# Tuning a Minibinder Against Cas2

The target is the CRISPR-associated protein Cas2 from Rhizobiaceae.

Target sequence: MPPFILTFELVKKESAPLYRPLFRDLMRHGAHKYQLSCWLVNVANTAAEVHDYYQRFLLENDRLMVSELTHNHKHERYHKDTDSWIEANPPFR

Starting binder: QLDLDQASSRFSSAADADRIFDEIDRAVDDLAARLRRDSGPRATPAAARLFDAFIDRLERLTGGIERDVILDDYFDDEVRPVVRRLLRARLRRQ

Backbone model:
């Protein structure tokens, strides 16, 4: 199943209690936070399905983008364990 | 709903994950309240004992997965600085 990049911009602080369900659900799915407001998730769904699912945890003016991670990517100075996560959840193409 | 049964989750079931994260929420809220009431913004020895007990509880619940997310995103701006100081102090002791 392909990995997806989730990026969001939250209109309230990430520490606001209303966002705990978002982070809880991401962690429950084995998602990995690789930088501020940016996560990787590996699920057997389309990008549109992942977007529509996580949108329900967000406020009206919160922003969310979901895209498939491919082999054509580059990362430096990301959060610890990002390389290991991608190795365990490799891109399809 | 996402096809979560095929995700790389470490939890046995959705109900088990819910139970664990409910306990995490309670532990976070209890620590935050006790730090505000008993220790204020300082990293006192009493605060260090509360924090160490909290970390031990969190490790039992999760096995250490995503600890940094909880420490960064579950505590508000008033409490998070003292939590981060307590974490740094704990890491120096190891």
């Amino acid at each position: 199943m392909p990995p997806f990049i989730l990026t969001f911009e939250l209109v309230k602080k990430e520490s606001a209690p209303l966002y705990r369900p978002l982070f809880r659900d991401l962690m429950r799915h084995g998602a990995h936070k690789y930088q501020l407001s940016c996560w990787l998730v590996n699920v057997a769904n389309t990008a549109a399905e992942v977007h529509d699912y996580y949108q329900r945890f967000l406020l009206e003016n919160d922003r969310l983008m979901v895209s498939e991670l491919t082999h054509n990517h580059k990362h430096e100075r990301y959060h610890k364990d990002t390389d290991s996560w991608i190795e365990a959840n490799p891109p399809f193409r | 709903q996402l096809d979560l049964d095929q995700a790389s989750s470490r939890f046995s079931s959705a109900a088990d994950a819910d139970r664990i994260f409910d306990e995490i929420d309670r532990a976070v809220d209890d620590l935050a309240a006790r730090l505000r009431r008993d220790s204020g913004p300082r990293a006192t020895p009493a605060a260090a004992r509360l924090f160490d007990a909290f970390i031990d509880r969190l490790e039992r619940l999760t096995g250490g997965i995503e600890r940094d997310v909880i420490l960064d995103d579950y505590f508000d701006d008033e409490v998070r600085p003292v939590v981060r100081r307590l974490l740094r102090a704990r890491l120096r002791r190891q």

All structures and binding changes described here are computed predictions, not measurements.

## Step 1: Q6E

Binder Gln6, a loop residue resting against target Ala44, becomes glutamate. The replacement is expected to enhance affinity, and this variant becomes the working design. Glu6 has no lasting partner, but binder Asp73 gains a backbone hydrogen bond with target Ser15, and binder Tyr74 reaches target Phe23. Binder Phe21 leaves target Arg28. The benefit may therefore be indirect.

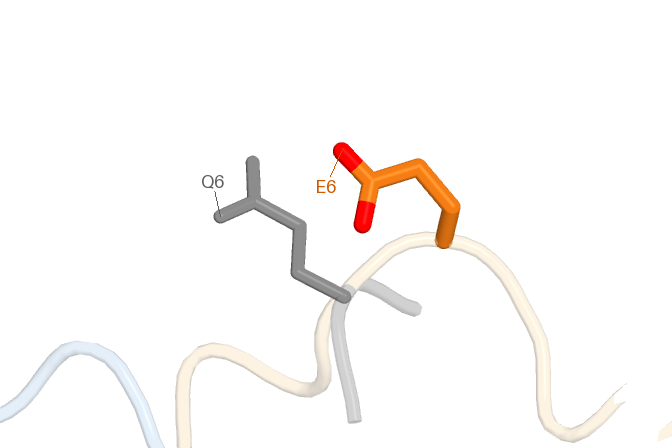
Q6E, with the old binder overlaid on the new pose and no target residue near enough to draw; close-ups show old side chains in gray, new ones in orange and target residues in blue. The close-ups each come from a single predicted structure, whose polar contacts are dashed; the discussion ignores those that don't recur across predictions.

## Step 2: L2P and F21E

Proline replaces binder Leu2, whose loop lies against target Asn45, Val50, Tyr53 and Tyr54. Glutamate replaces binder Phe21, which covers target Arg24 and Met27 from helix 1. The modelled interaction gets much weaker, and both are dropped. No reliable complex emerges. Losing hydrophobic packing is a plausible cause, though either replacement could be responsible.

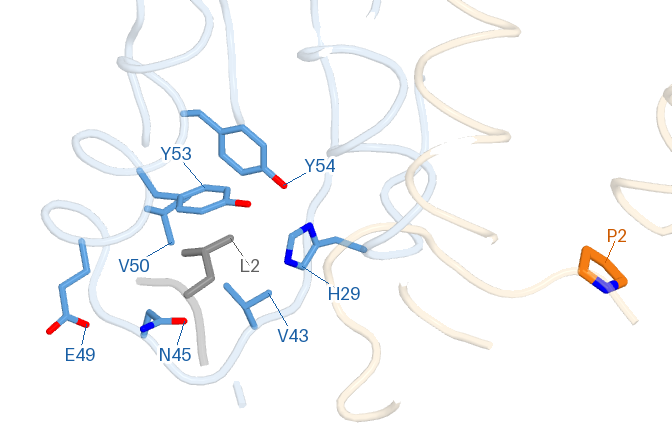
L2P overlaid on the earlier pose, with target His29, Val43, Asn45, Glu49, Val50, Tyr53 and Tyr54.

## Step 3: D22Y

In helix 1, binder Asp22 forms a salt bridge with target Arg24. With tyrosine in its place, the variant comes out far behind in the prediction and is discarded. The binder cannot be placed with confidence, so the explanation is tentative: a neutral ring cannot offer arginine an opposite charge.

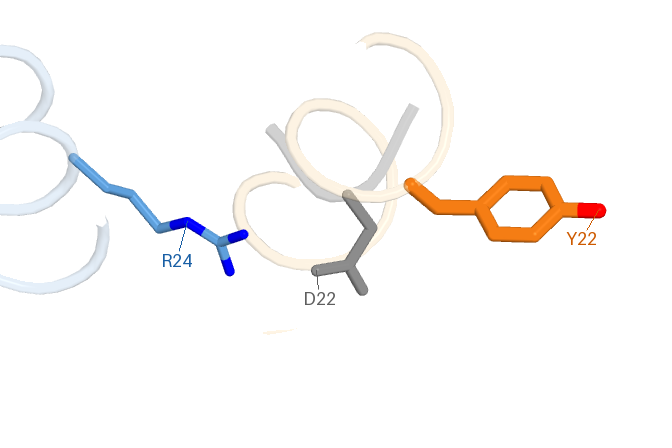
D22Y overlaid on the earlier pose, beside target Arg24.

## Step 4: D22W

Tryptophan now replaces the same binder aspartate, the partner of target Arg24. This is expected to reduce affinity sharply, so Asp22 stays. Trp22 finds no consistent contact. Aromatic rings can stack against arginine, but both results here suggest that the position needs the charge or small size of aspartate.

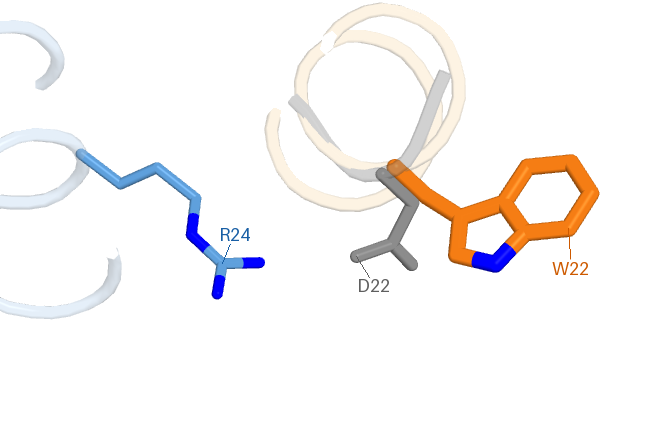
D22W with target Arg24.

## Step 5: F21L

Binder Phe21, lying over target Arg24 and Met27, changes to leucine. The modelled interaction becomes far weaker, and the working design keeps phenylalanine. There is no dependable pose to inspect. Because leucine is also hydrophobic, the size and flat shape of the ring probably matter as well.

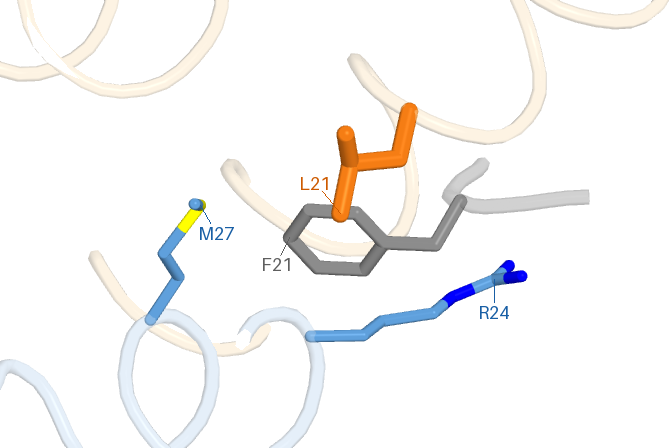
F21L with target Arg24 and Met27.

## Step 6: V28Q and D29Y

Two binder residues in helix 1 change: Val28, which grazes target Arg20, becomes glutamine, and Asp29, which forms a salt bridge with it, becomes tyrosine. The pair comes out behind in the prediction and is set aside. Gln28 remains marginal and Tyr29 has no steady partner, while binder Leu2 and Tyr74 lose target Val50 and Phe23, respectively. The broken salt bridge is a likely contributor, though its effect is not isolated.

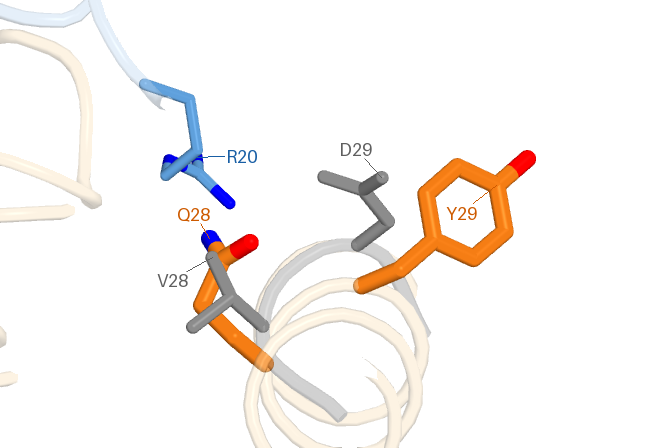
V28Q and D29Y with target Arg20.

## Step 7: A14W

Binder Ala14, in helix 1, has no regular contact with the target and is replaced by tryptophan. Predicted affinity stays about the same, and alanine is retained. The new ring does lie against target Arg28 and His29, but covering this extra surface apparently brings no net benefit.

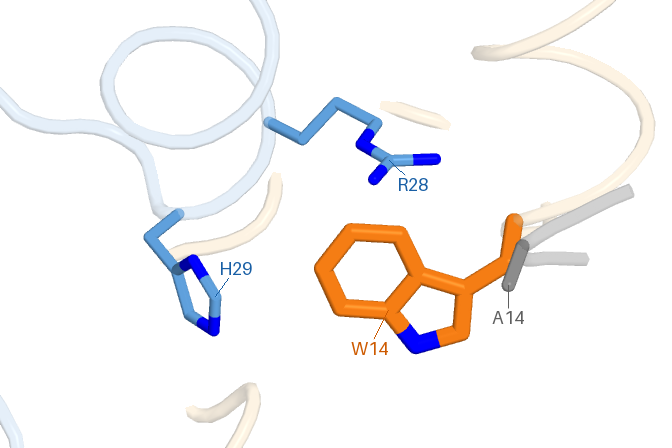
A14W with target Arg28 and His29.

## Step 8: V28A

Binder Val28, at the fringe of target Arg20, is shortened to alanine. The variant comes out level in the prediction, leaving the working design unchanged. Ala28 loses that faint touch. Elsewhere, binder Leu4 gains target Tyr54, while contacts with target Val50, Ser15 and Phe23 lapse. The valine seems to contribute little.

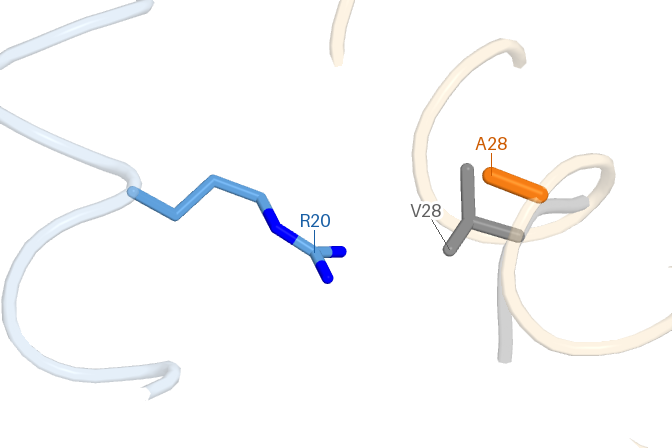
V28A with target Arg20.

## Step 9: L4F

Phenylalanine replaces binder Leu4, a loop residue leaning on target His29. The modelled interaction gets weaker, so leucine remains. Phe4 still meets His29, and binder Asp18 gains a backbone hydrogen bond to target Arg24, but the contacts with target Ser15 and Phe23 disappear. Step 8 tolerates those same losses, so the contacts do not clearly explain the decline.

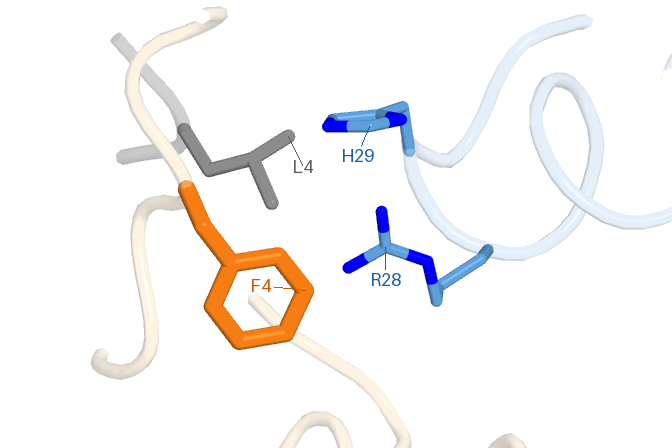
L4F with target Arg28 and His29.

## Step 10: D3S and F21W

Binder Asp3, a loop residue touching target Ala44 and making a backbone hydrogen bond to target Asn45, becomes serine. Binder Phe21, on target Arg24 and Met27, becomes tryptophan. Together they are expected to reduce affinity greatly, and neither is kept. Ser3 only brushes Asn45, Trp21 extends its packing to target Arg28, and the bond with target Ser15 goes. A loosened loop, an oversized ring or both could be the cause.

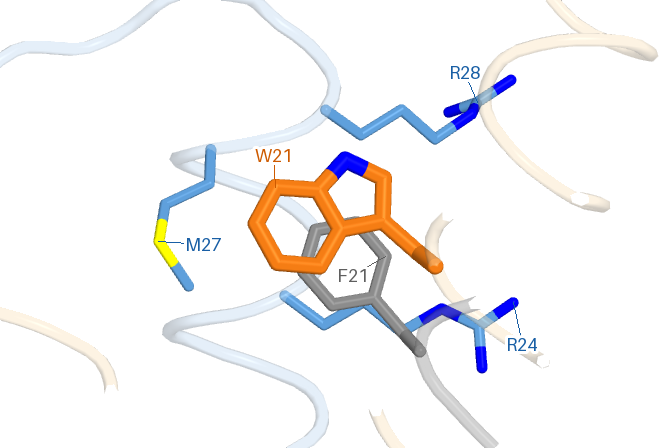
F21W with target Arg24, Met27 and Arg28.

## Step 11: S8Y

Binder Ser8, a loop residue just within reach of target Arg28, changes to tyrosine. The variant falls far behind in the prediction and is dropped. Tyr8 packs against Arg28 and hydrogen-bonds to it, but binder Leu2 loses target Val50, and binder Asp3 loses its bond to target Asn45. Accommodating the ring may pull the binder's N-terminus out of place.

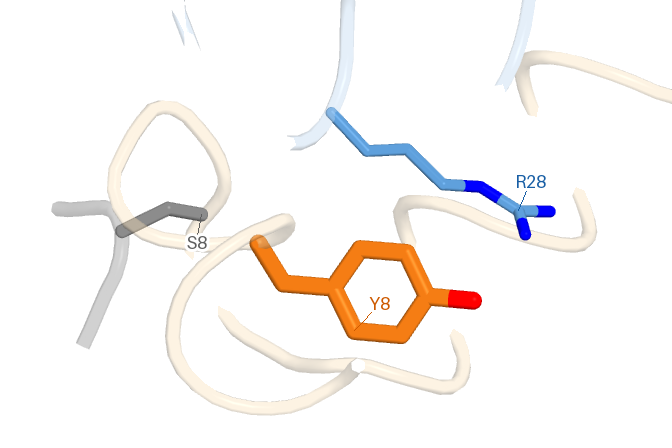
S8Y near target Arg28, with the old binder overlaid on the new pose.

## Step 12: F75L

In the loop after helix 3, binder Phe75 skims target Ser15. Replacing it with leucine is expected to reduce affinity, so phenylalanine stays. Leu75 touches Ser15 just as lightly, and binder Arg10 gains a hydrogen bond to the backbone of target Met27. These contacts leave the result unexplained; perhaps the ring supports the binder's own fold.

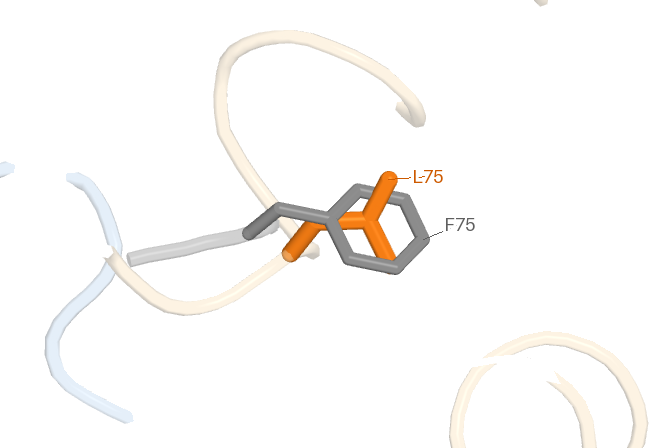
F75L, with no target residue near enough to draw.

## Step 13: R10Y

Tyrosine replaces binder Arg10, a loop residue in glancing contact with target Met27. The modelled interaction weakens, and the replacement is not adopted. Tyr10 makes no sustained contact, binder Ser8 settles on target His29, and binder Asp73 loses its backbone bond with target Ser15. The loop may rearrange, but no clear cause stands out.

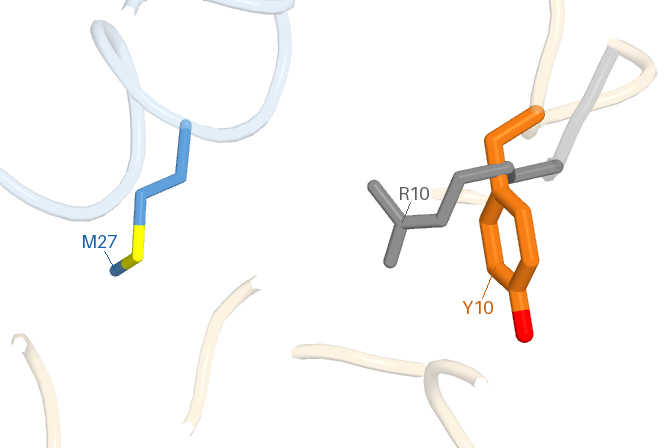
R10Y with target Met27.

## Step 14: D25E

Binder Asp25, in helix 1, forms salt bridges with target Arg20 and Arg24. Glutamate keeps the charge and adds one methylene group. It comes out ahead in the prediction and joins Glu6 in the working design. Glu25 holds the bridge to Arg24 and trades the other for packing against Arg20. The longer side chain probably fits the space between the arginines more comfortably.

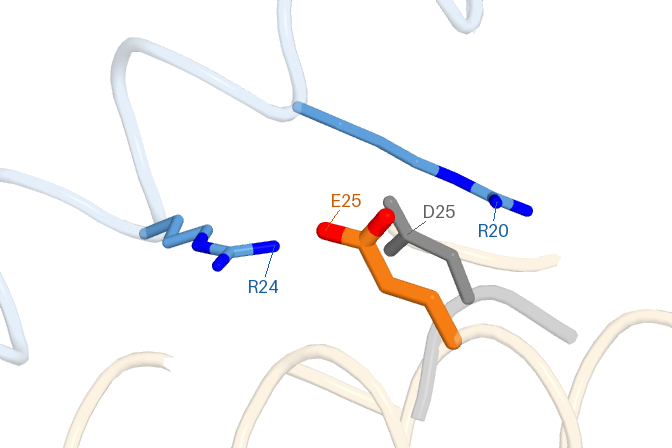
D25E with target Arg20 and Arg24.

## Step 15: D73R

Binder Asp73, in helix 3, touches target Phe23 and pairs with target Lys33, while sitting near the like charge of target Glu14. Arginine here is expected to reduce affinity and is not kept. Arg73 retains Phe23, forms a salt bridge with Glu14 and bonds to the backbone of target Leu36, but lies near the positive Lys33. Binder Ile70 gains target Met27 as binder Tyr74 loses Phe23. Reversing the charge seems to exchange one repulsion for another.

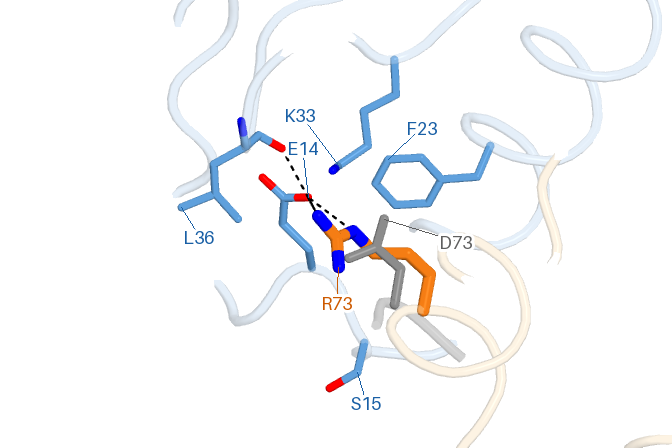
D73R with target Glu14, Ser15, Phe23, Lys33 and Leu36.

## Step 16: D3E

Binder Asp3, whose backbone hydrogen bond goes to target His29 in the current working design, is lengthened to glutamate. The modelled interaction is essentially unchanged, so aspartate stays. The pose shifts and the bond moves to target Asn45. Binder Leu2 swaps target Val43 and Asn45 for Glu49, while binder Leu4 picks up target Val43 and Val50. This loop appears to have comparable alternative arrangements.

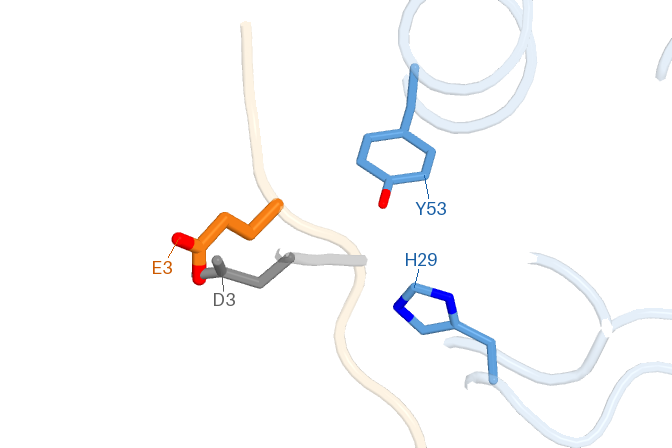
D3E with target His29 and Tyr53.

## Step 17: D72S

Serine replaces binder Asp72, a helix 3 residue that only just reaches target Lys33. Predicted affinity drops steeply, and the variant is rejected. Ser72 hydrogen-bonds to Lys33, and binder Leu4 and Ile70 gain target Val43 and Met27, respectively, while binder Tyr74 loses target Phe23. The negative charge may matter even without close contact, since electrostatic attraction acts over a distance.

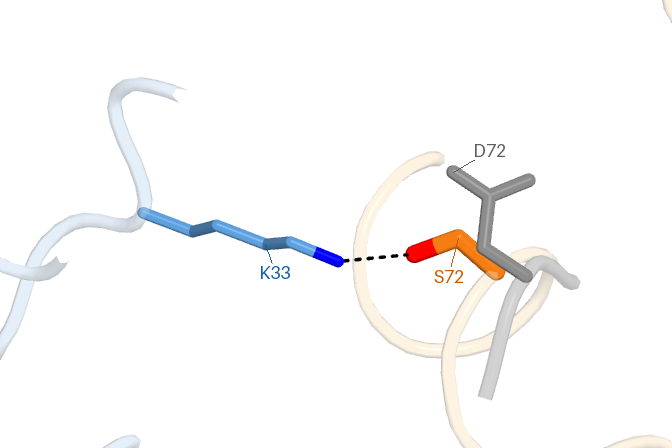
D72S with target Lys33.

## Step 18: S9A and D73N

Binder Ser9, a loop residue currently without a steady target partner, becomes alanine. Binder Asp73, resting on target Phe23 near both Glu14 and Lys33, becomes asparagine. The modelled interaction gets stronger, and both enter the working design. Ala9 still has no regular contact, whereas Asn73 keeps Phe23 and hydrogen-bonds to both charged neighbours. An amide can donate and accept hydrogen bonds while repelling neither charge, a plausible explanation, although Ala9 may also contribute.

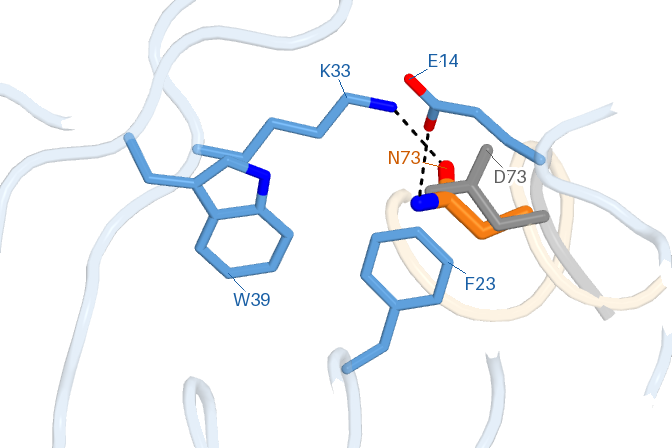
D73N with target Glu14, Phe23, Lys33 and Trp39.

## Step 19: E6D

Binder Glu6, in faint contact with target Met1, Arg28 and His29, is shortened to aspartate. Affinity is expected to stay much the same, and glutamate is retained. Asp6 makes the same light contacts, and binder Arg10 gains target Gly30. The length of the acid seems unimportant at this peripheral loop position.

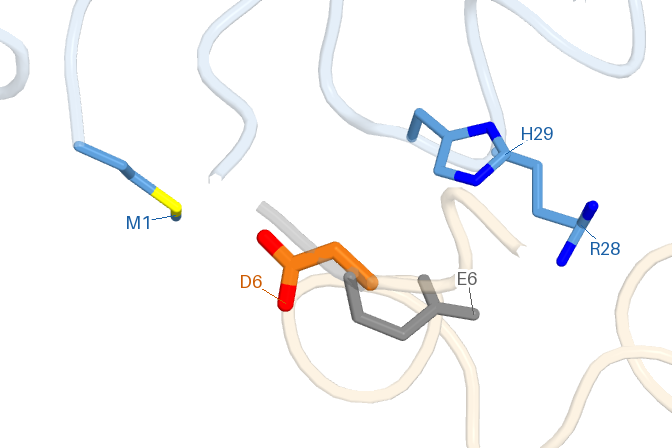
E6D with target Met1, Arg28 and His29.

## What this target wants from a binder

The best design carries Q6E, S9A, D25E and D73N. It comes out far ahead of the starting binder in the prediction, with a confidently modelled interface.

Final binder: QLDLDEASARFSSAADADRIFDEIERAVDDLAARLRRDSGPRATPAAARLFDAFIDRLERLTGGIERDVILDNYFDDEVRPVVRRLLRARLRRQ

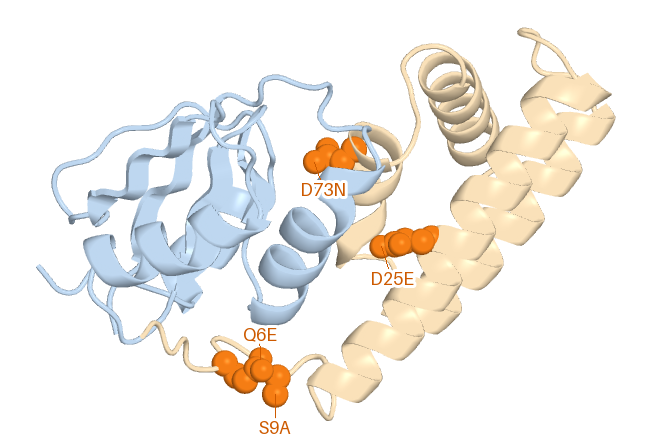
The final complex, with the target in pale blue, the binder in pale orange and the side chains that differ from the start as orange spheres.

The predictions favor an acidic face on binder helix 1, where Asp18, Asp22 and Glu25 pair with target Arg24, and Asp29 with target Arg20. The longer acid is preferred at position 25. Alongside, binder Phe21 covers target Arg24 and Met27, and leucine is a poor substitute.

On helix 3, binder Glu66, Val69 and Tyr74 gather around target Met27, with Tyr74 also reaching target Arg20 and Phe23. The predictions favor keeping aspartate at binder position 72. At 73, between target Glu14 and Lys33, they point to a neutral amide, though that evidence comes paired with S9A. In the loops, binder Asp77 pairs with target Lys13, while binder Leu2 and Leu4 pack around target Tyr53 and binder Asp3 makes a backbone bond to target Asn45.

The predictions argue against aromatic replacements at binder positions 4, 8, 10 and 22, arginine at 73, and trimming Phe75 to leucine. Additional contacts alone do not ensure higher predicted affinity: what fares best here is modest adjustment of charge and reach around the existing hydrophobic contacts.